The target was a bacterial carbonic anhydrase, an enzyme that interconverts carbon dioxide and bicarbonate. Its site combined helical K27, K28, Y29 and R104 with strand residues A111 to L113 and V125, and loop residues including G30 and the terminal R127.

Target sequence: MKKPLFATAISCMDGRIQEPIIRFLKKKYGVKYVDIITEPGPIRYLDGEVNCAIMGTMKKRLRISVKVHGSEVIAVSGHHDCAGNPVPKEKQLKQLNCAVKTLRKWGYNCAILKLWVDEKWKVRVVR

Starting binder, an 87-residue helical miniprotein: MKEKAEKFFEEHKGDFRKLFIQYDTEELSDEEVYRKFKKLFLKLLKALGGNEKALEEALKEWGEILREEGLYTEEEVEEIIDKILKM

Every structure and outcome here came from computational prediction, not from experiment. Each mutant was built on the running best, initially the starting binder.

## Mutant 1: K18Y

Carrying K18Y, the binder was predicted to bind far worse than the running best. K18, in the binder's first helix, had no lasting target contact, so the contacts did not explain why this aromatic substitution left the complex without a reliable placement.

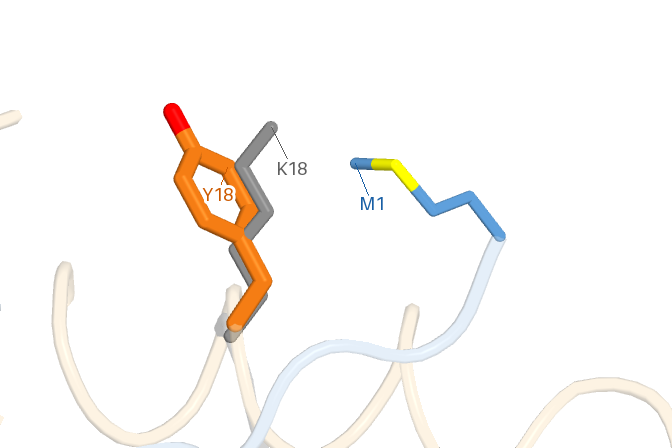
K18Y near target M1, with the old side chain in gray, the new one in orange and the target in blue. Each close-up shows one of several predicted models, with close polar atoms joined by dashes; the text follows the consensus of the predictions, so the two can differ.

## Mutant 2: R17K, E69L

Against the running best, R17K with E69L gave much poorer predicted binding. Binder R17, in helix 1, had rested against target Y29 and G30. E69, in helix 3, had touched target K27 and shared a hydrogen bond with it involving the backbone. Lysine lacks arginine's broad, flat tip, and leucine removed an acid beside a target lysine. Either could have contributed, but no trustworthy complex emerged.

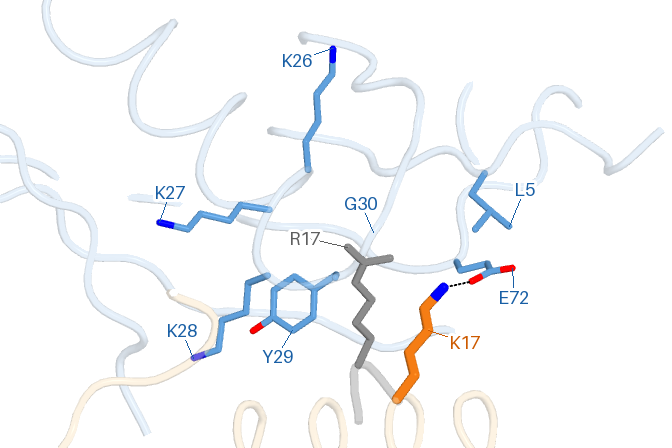
R17K beside target residues including K28, Y29 and G30.

## Mutant 3: D24E, D30E

Modeling suggested that D24E with D30E greatly loosened binding. Binder D24, in helix 1, had formed a salt bridge with target K28, hydrogen-bonded to Y29 and touched V125. D30, in helix 2, had paired with target R127. The mutant could not be placed with confidence although both charges were kept, suggesting that length mattered in at least one position.

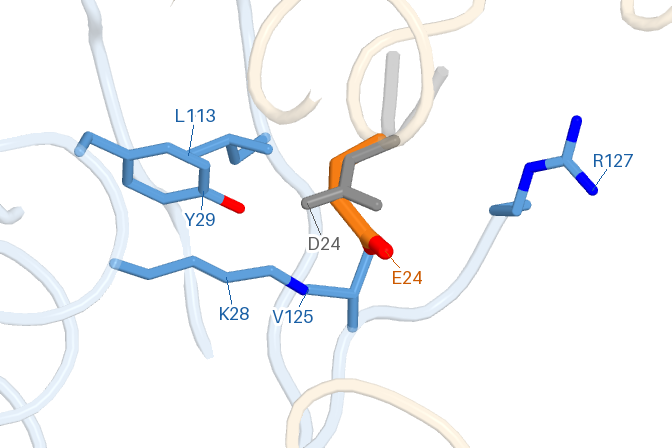
D24E laid onto the earlier pose, among target K28, Y29, V125 and R127.

## Mutant 4: R17K, E26G

Carrying R17K and E26G, the predicted complex appeared far less stable than the running best. Glycine removed the loop side chain that had formed a salt bridge with target R127, while lysine altered the binder's cover over target Y29 and G30. The pose became uncertain, and the two effects could not be separated.

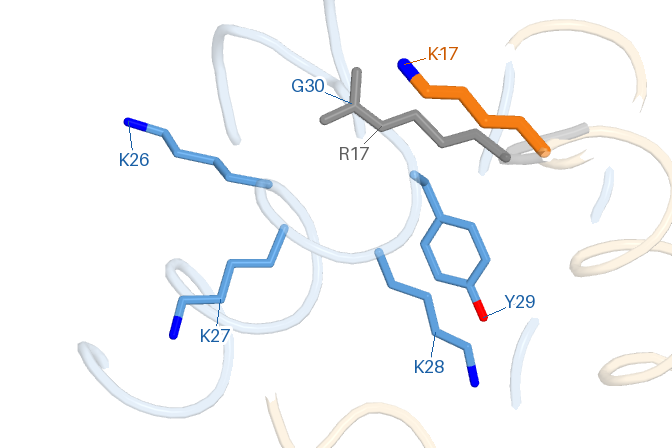
R17K next to target K26 through G30.

## Mutant 5: L71V

Once L71V was introduced, the predicted interaction weakened sharply. Binder L71, in the loop after helix 3, had lain against target K27 and K28, with a backbone hydrogen bond to K28. No reliable complex formed with valine, which is shorter and may not have reached the lysines' hydrocarbon stems.

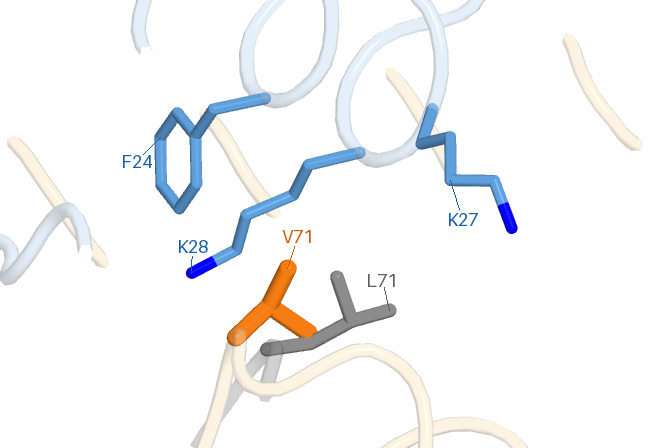
L71V near target F24, K27 and K28.

## Mutant 6: E26Q

With E26Q, the binder was predicted to bind better, and it became the running best. Glutamine stayed against target R127 but gave up glutamate's salt bridge. That pairing was evidently dispensable, perhaps because binder D30 already offered R127 an acid and a neutral neighbor cost less to shield from water.

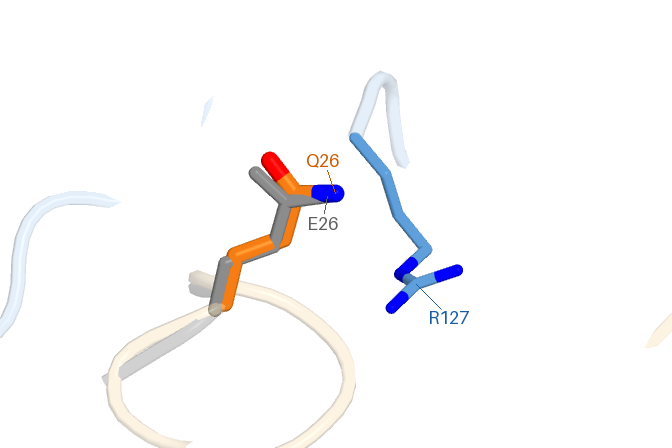
E26Q alongside target R127.

## Mutant 7: D24L

D24L was predicted to bind far worse than the running best. Leucine could supply neither aspartate's salt bridge to target K28 nor its hydrogen bond to Y29, and the binder lost its defined placement. This lone change suggested that the spot needed polar pairing more than extra hydrophobic surface.

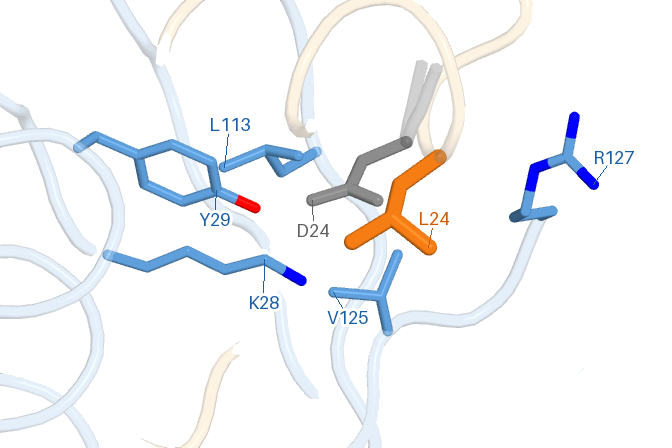
D24L overlaid on the earlier pose, with target K28, Y29, L113, V125 and R127.

## Mutant 8: F20L, I21V, E69D

In the model, F20L, I21V and E69D together loosened binding severely. In binder helix 1, F20 had covered target K28 and Y29, and I21 had adjoined Y29, while E69 had met target K27. All three replacements were smaller and may have left gaps against the target helix, but the pose was too uncertain to tell.

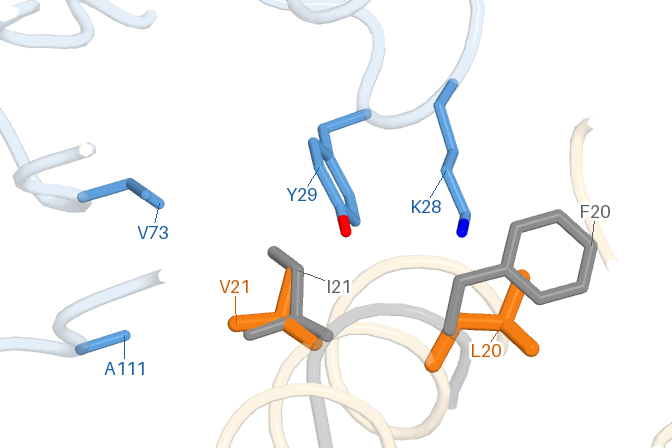
I21V and F20L near target K28, Y29, V73 and A111.

## Mutant 9: L71W

Carrying L71W, the modeled complex appeared about as stable as the running best, and the mutation was not kept. Tryptophan stayed against target K28, exchanged K27 for F24 and made a backbone-to-backbone hydrogen bond with V125. Binder G70 and Y23 gained hydrogen bonds to target R124 and R127, respectively, and E69 traded its backbone bond with K27 for a salt bridge. Binder F20, however, left target Y29, so gains and losses may have canceled.

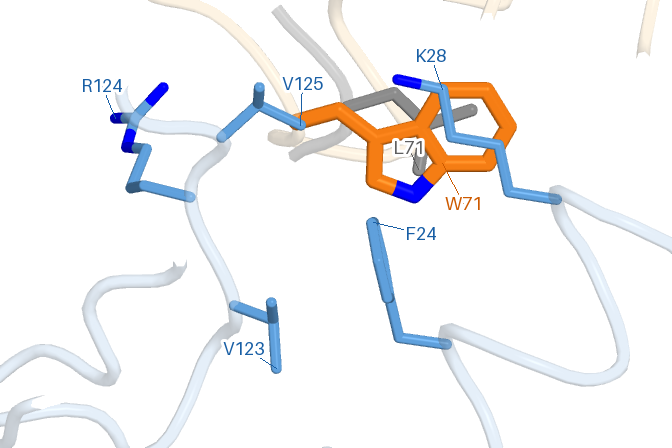
L71W with the old binder laid onto the new pose, near target F24, K28, R124 and V125.

## Mutant 10: R17W, Y23K, Q26D

Once R17W, Y23K and Q26D were introduced, predicted binding fell steeply. Binder Y23, in helix 1, had leaned on target R127 and made a backbone hydrogen bond to it, with Q26 also touching that arginine. Lysine put a like charge nearby, aspartate shortened the loop side chain, and tryptophan added bulk by target Y29. No dependable structure showed which mattered.

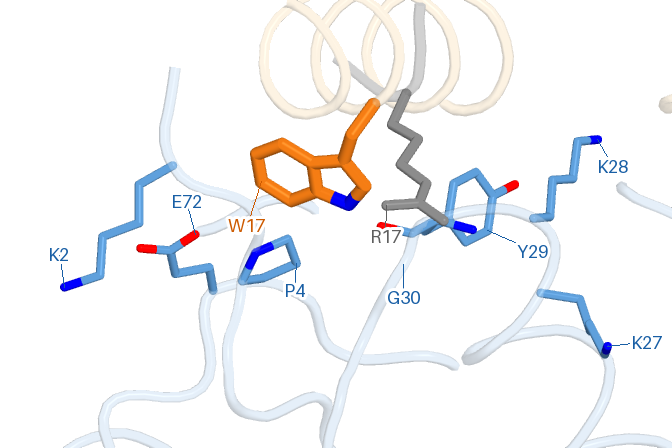
R17W near target residues including K28, Y29 and G30.

## Mutant 11: R17K, D24Q, Q26G

Carrying R17K, D24Q and Q26G, the binder was expected to bind much worse, and its position was unresolved. Glutamine removed the charge that had paired with target K28, glycine removed a side chain touching R127, and lysine changed the contact over Y29. The result fitted a need for D24 without isolating it.

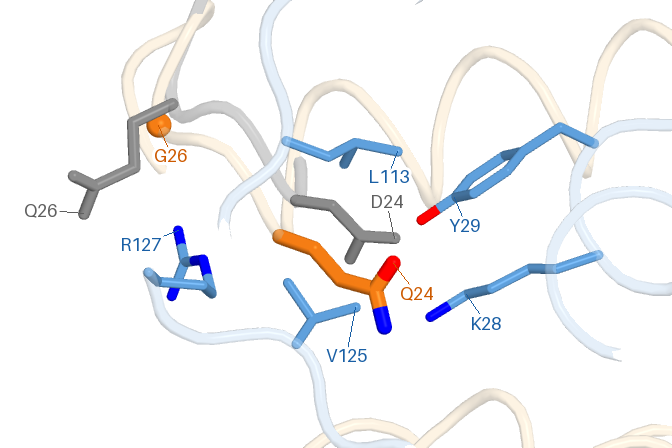
D24Q and Q26G placed on the earlier pose, near target K28, Y29, V125 and R127.

## Mutant 12: K18Y, T25S, L71F

K18Y, T25S and L71F together improved predicted binding, giving a new running best. Binder F71 kept leucine's contacts with target K27 and K28, including the backbone hydrogen bond. At the end of helix 1, T25 had rested on target L113, whereas serine only grazed A111 to L113. Y18 made no steady contact.

Elsewhere, binder E27 gained a salt bridge with target R104, E69 swapped its backbone bond to K27 for a salt bridge, and I21 reached target V73. No single mutation could be credited, though K18Y, harmful alone in the starting binder, was tolerated here.

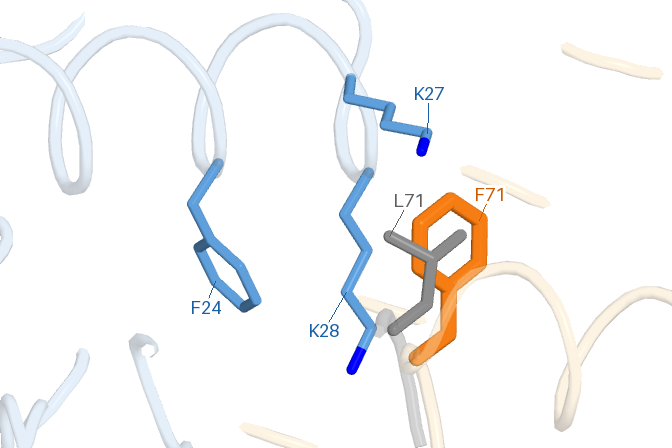
L71F beside target F24, K27 and K28.

## Mutant 13: R17M, Q26F, Y72V

The modeling indicated much looser binding with R17M, Q26F and Y72V, and yielded no convincing complex. Methionine removed the charged group by target Y29 and G30, phenylalanine replaced an amide at R127, and valine removed a loop ring that had lain against target K28. Any of these could have been responsible.

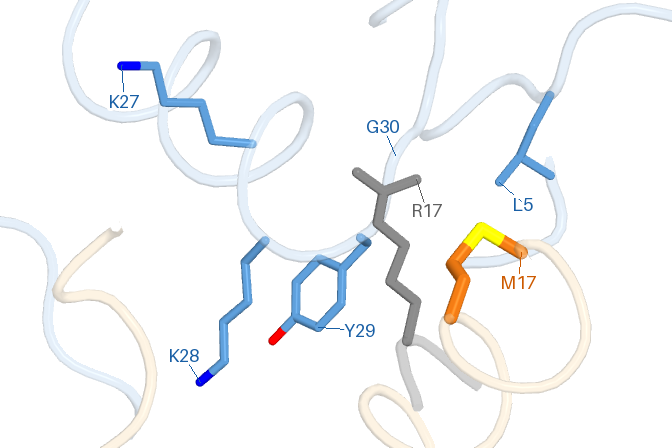
R17M near target L5 and K27 through G30.

## Mutant 14: L59I, K86N

Carrying L59I and K86N, the predicted complex appeared more stable, and both mutations entered the running best. These positions, in binder helices 3 and 4, had no persistent target contact before or after. The contacts did not explain the gain, though an indirect effect on the fold was possible.

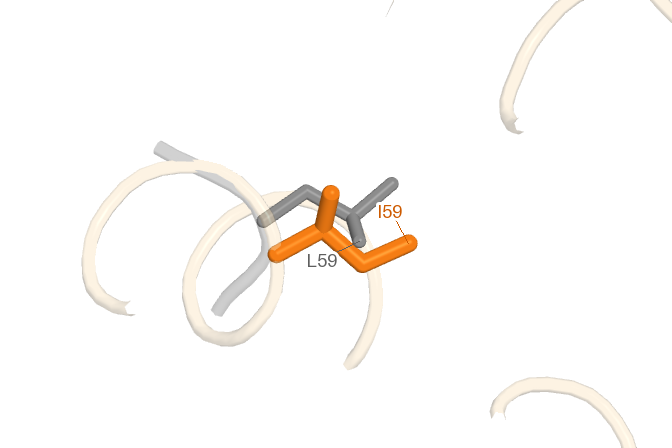
L59I, with no target residue close enough to be drawn.

## Mutant 15: E27S, I65T

Once E27S and I65T were introduced, the modeled interaction weakened greatly. Binder loop residue E27 had formed a salt bridge with target R104 and touched A111, but serine only brushed them. Position 65, in helix 3, stayed off the interface. Binder F20 also lost target K28 and Y29, and E69 lost its salt bridge to K27. New contacts from binder S25, F71 and Y72 to target L113, F24 and K28, respectively, apparently did not compensate.

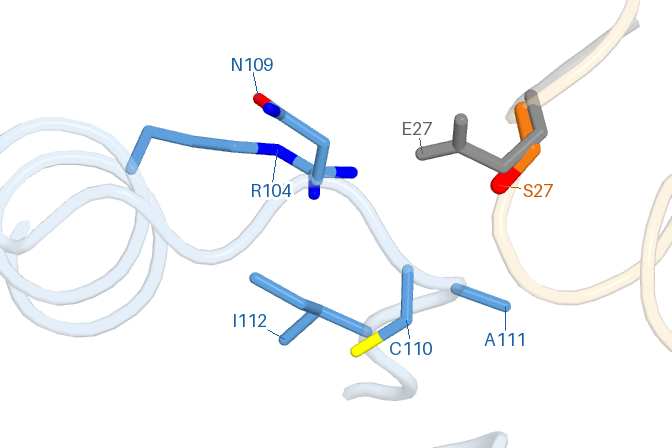
E27S near target R104 and N109 through I112.

## Mutant 16: Q26E, D82S, L85E

With Q26E, D82S and L85E, the binder was predicted to bind far worse than the running best. E26 regained its salt bridge to target R127, while the two helix 4 positions remained out of contact. Binder R17 gained a hydrogen bond to the target Y29 backbone and F71 reached F24, but F20's contacts and the E69 salt bridge disappeared. This agreed with the earlier preference for Q26, although the helix 4 changes may also have hurt.

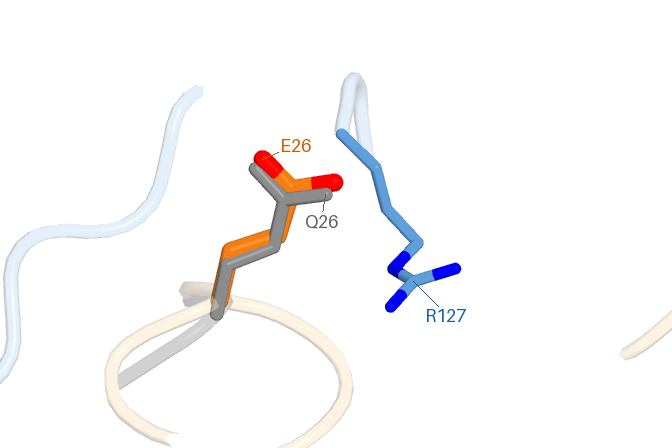
Q26E beside target R127.

## Mutant 17: E27S, E64N, L85E

Compared with the running best, E27S, E64N and L85E gave much weaker predicted binding. Binder S27 again lost the pairing with target R104, and positions 64 and 85 made no steady contact. The other gains and losses matched mutant 15, suggesting a role for the shared E27S. However, mutant 16 had lost the same F20 and E69 contacts with E27 intact.

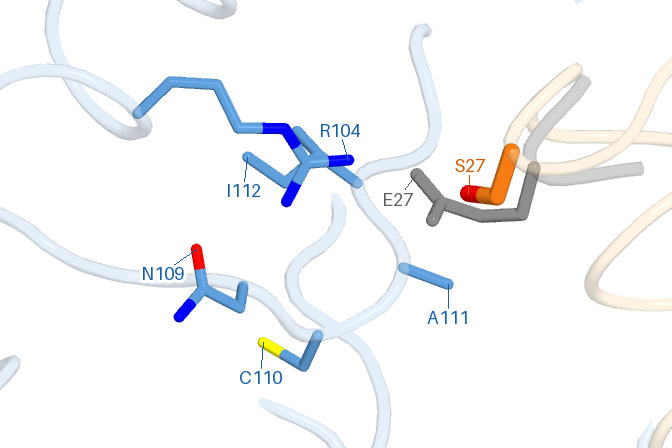
E27S with target R104, N109, C110, A111 and I112.

## Final design and the target's preferences

The overall best was mutant 14, carrying K18Y, T25S, E26Q, L59I, L71F and K86N. It had a confidently modeled interface and was predicted to bind far better than the starting binder.

Final sequence: MKEKAEKFFEEHKGDFRYLFIQYDSQELSDEEVYRKFKKLFLKLLKALGGNEKALEEAIKEWGEILREEGFYTEEEVEEIIDKILNM

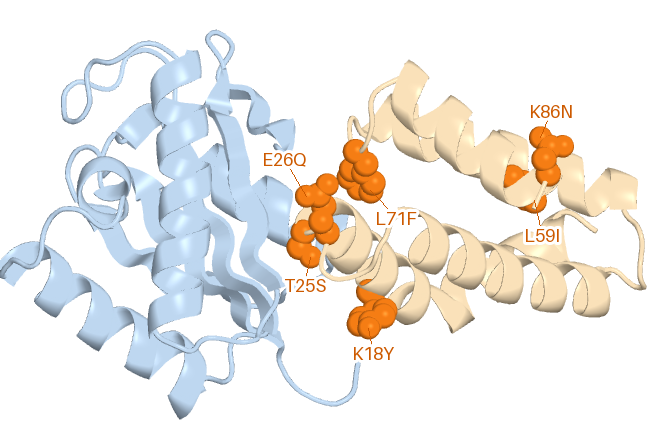
The final complex, with the target in pale blue, the binder in pale orange and mutated side chains as orange spheres.

The predictions favored a short acid at binder position 24, pairing with target K28 and Y29, surrounded by R17, F20 and I21 against Y29. Binder E27, D30 and E69 supplied acids for target R104, R127 and K27, respectively, while Y23 flanked R127 and Y72 covered K28. Apart from D24, these residues were changed only in combinations or, for individual roles, inferred from contacts. Position 71 suited a hydrophobic side chain at least as large as leucine, and position 26 suited neutral glutamine better than glutamate.

The predictions argued against replacing D24, shrinking position 71 to valine, or assuming that another salt bridge to R127 would help. More tentatively, they disfavored replacing R17, shortening E27, or making changes that drew F20 away from target K28 and Y29 together.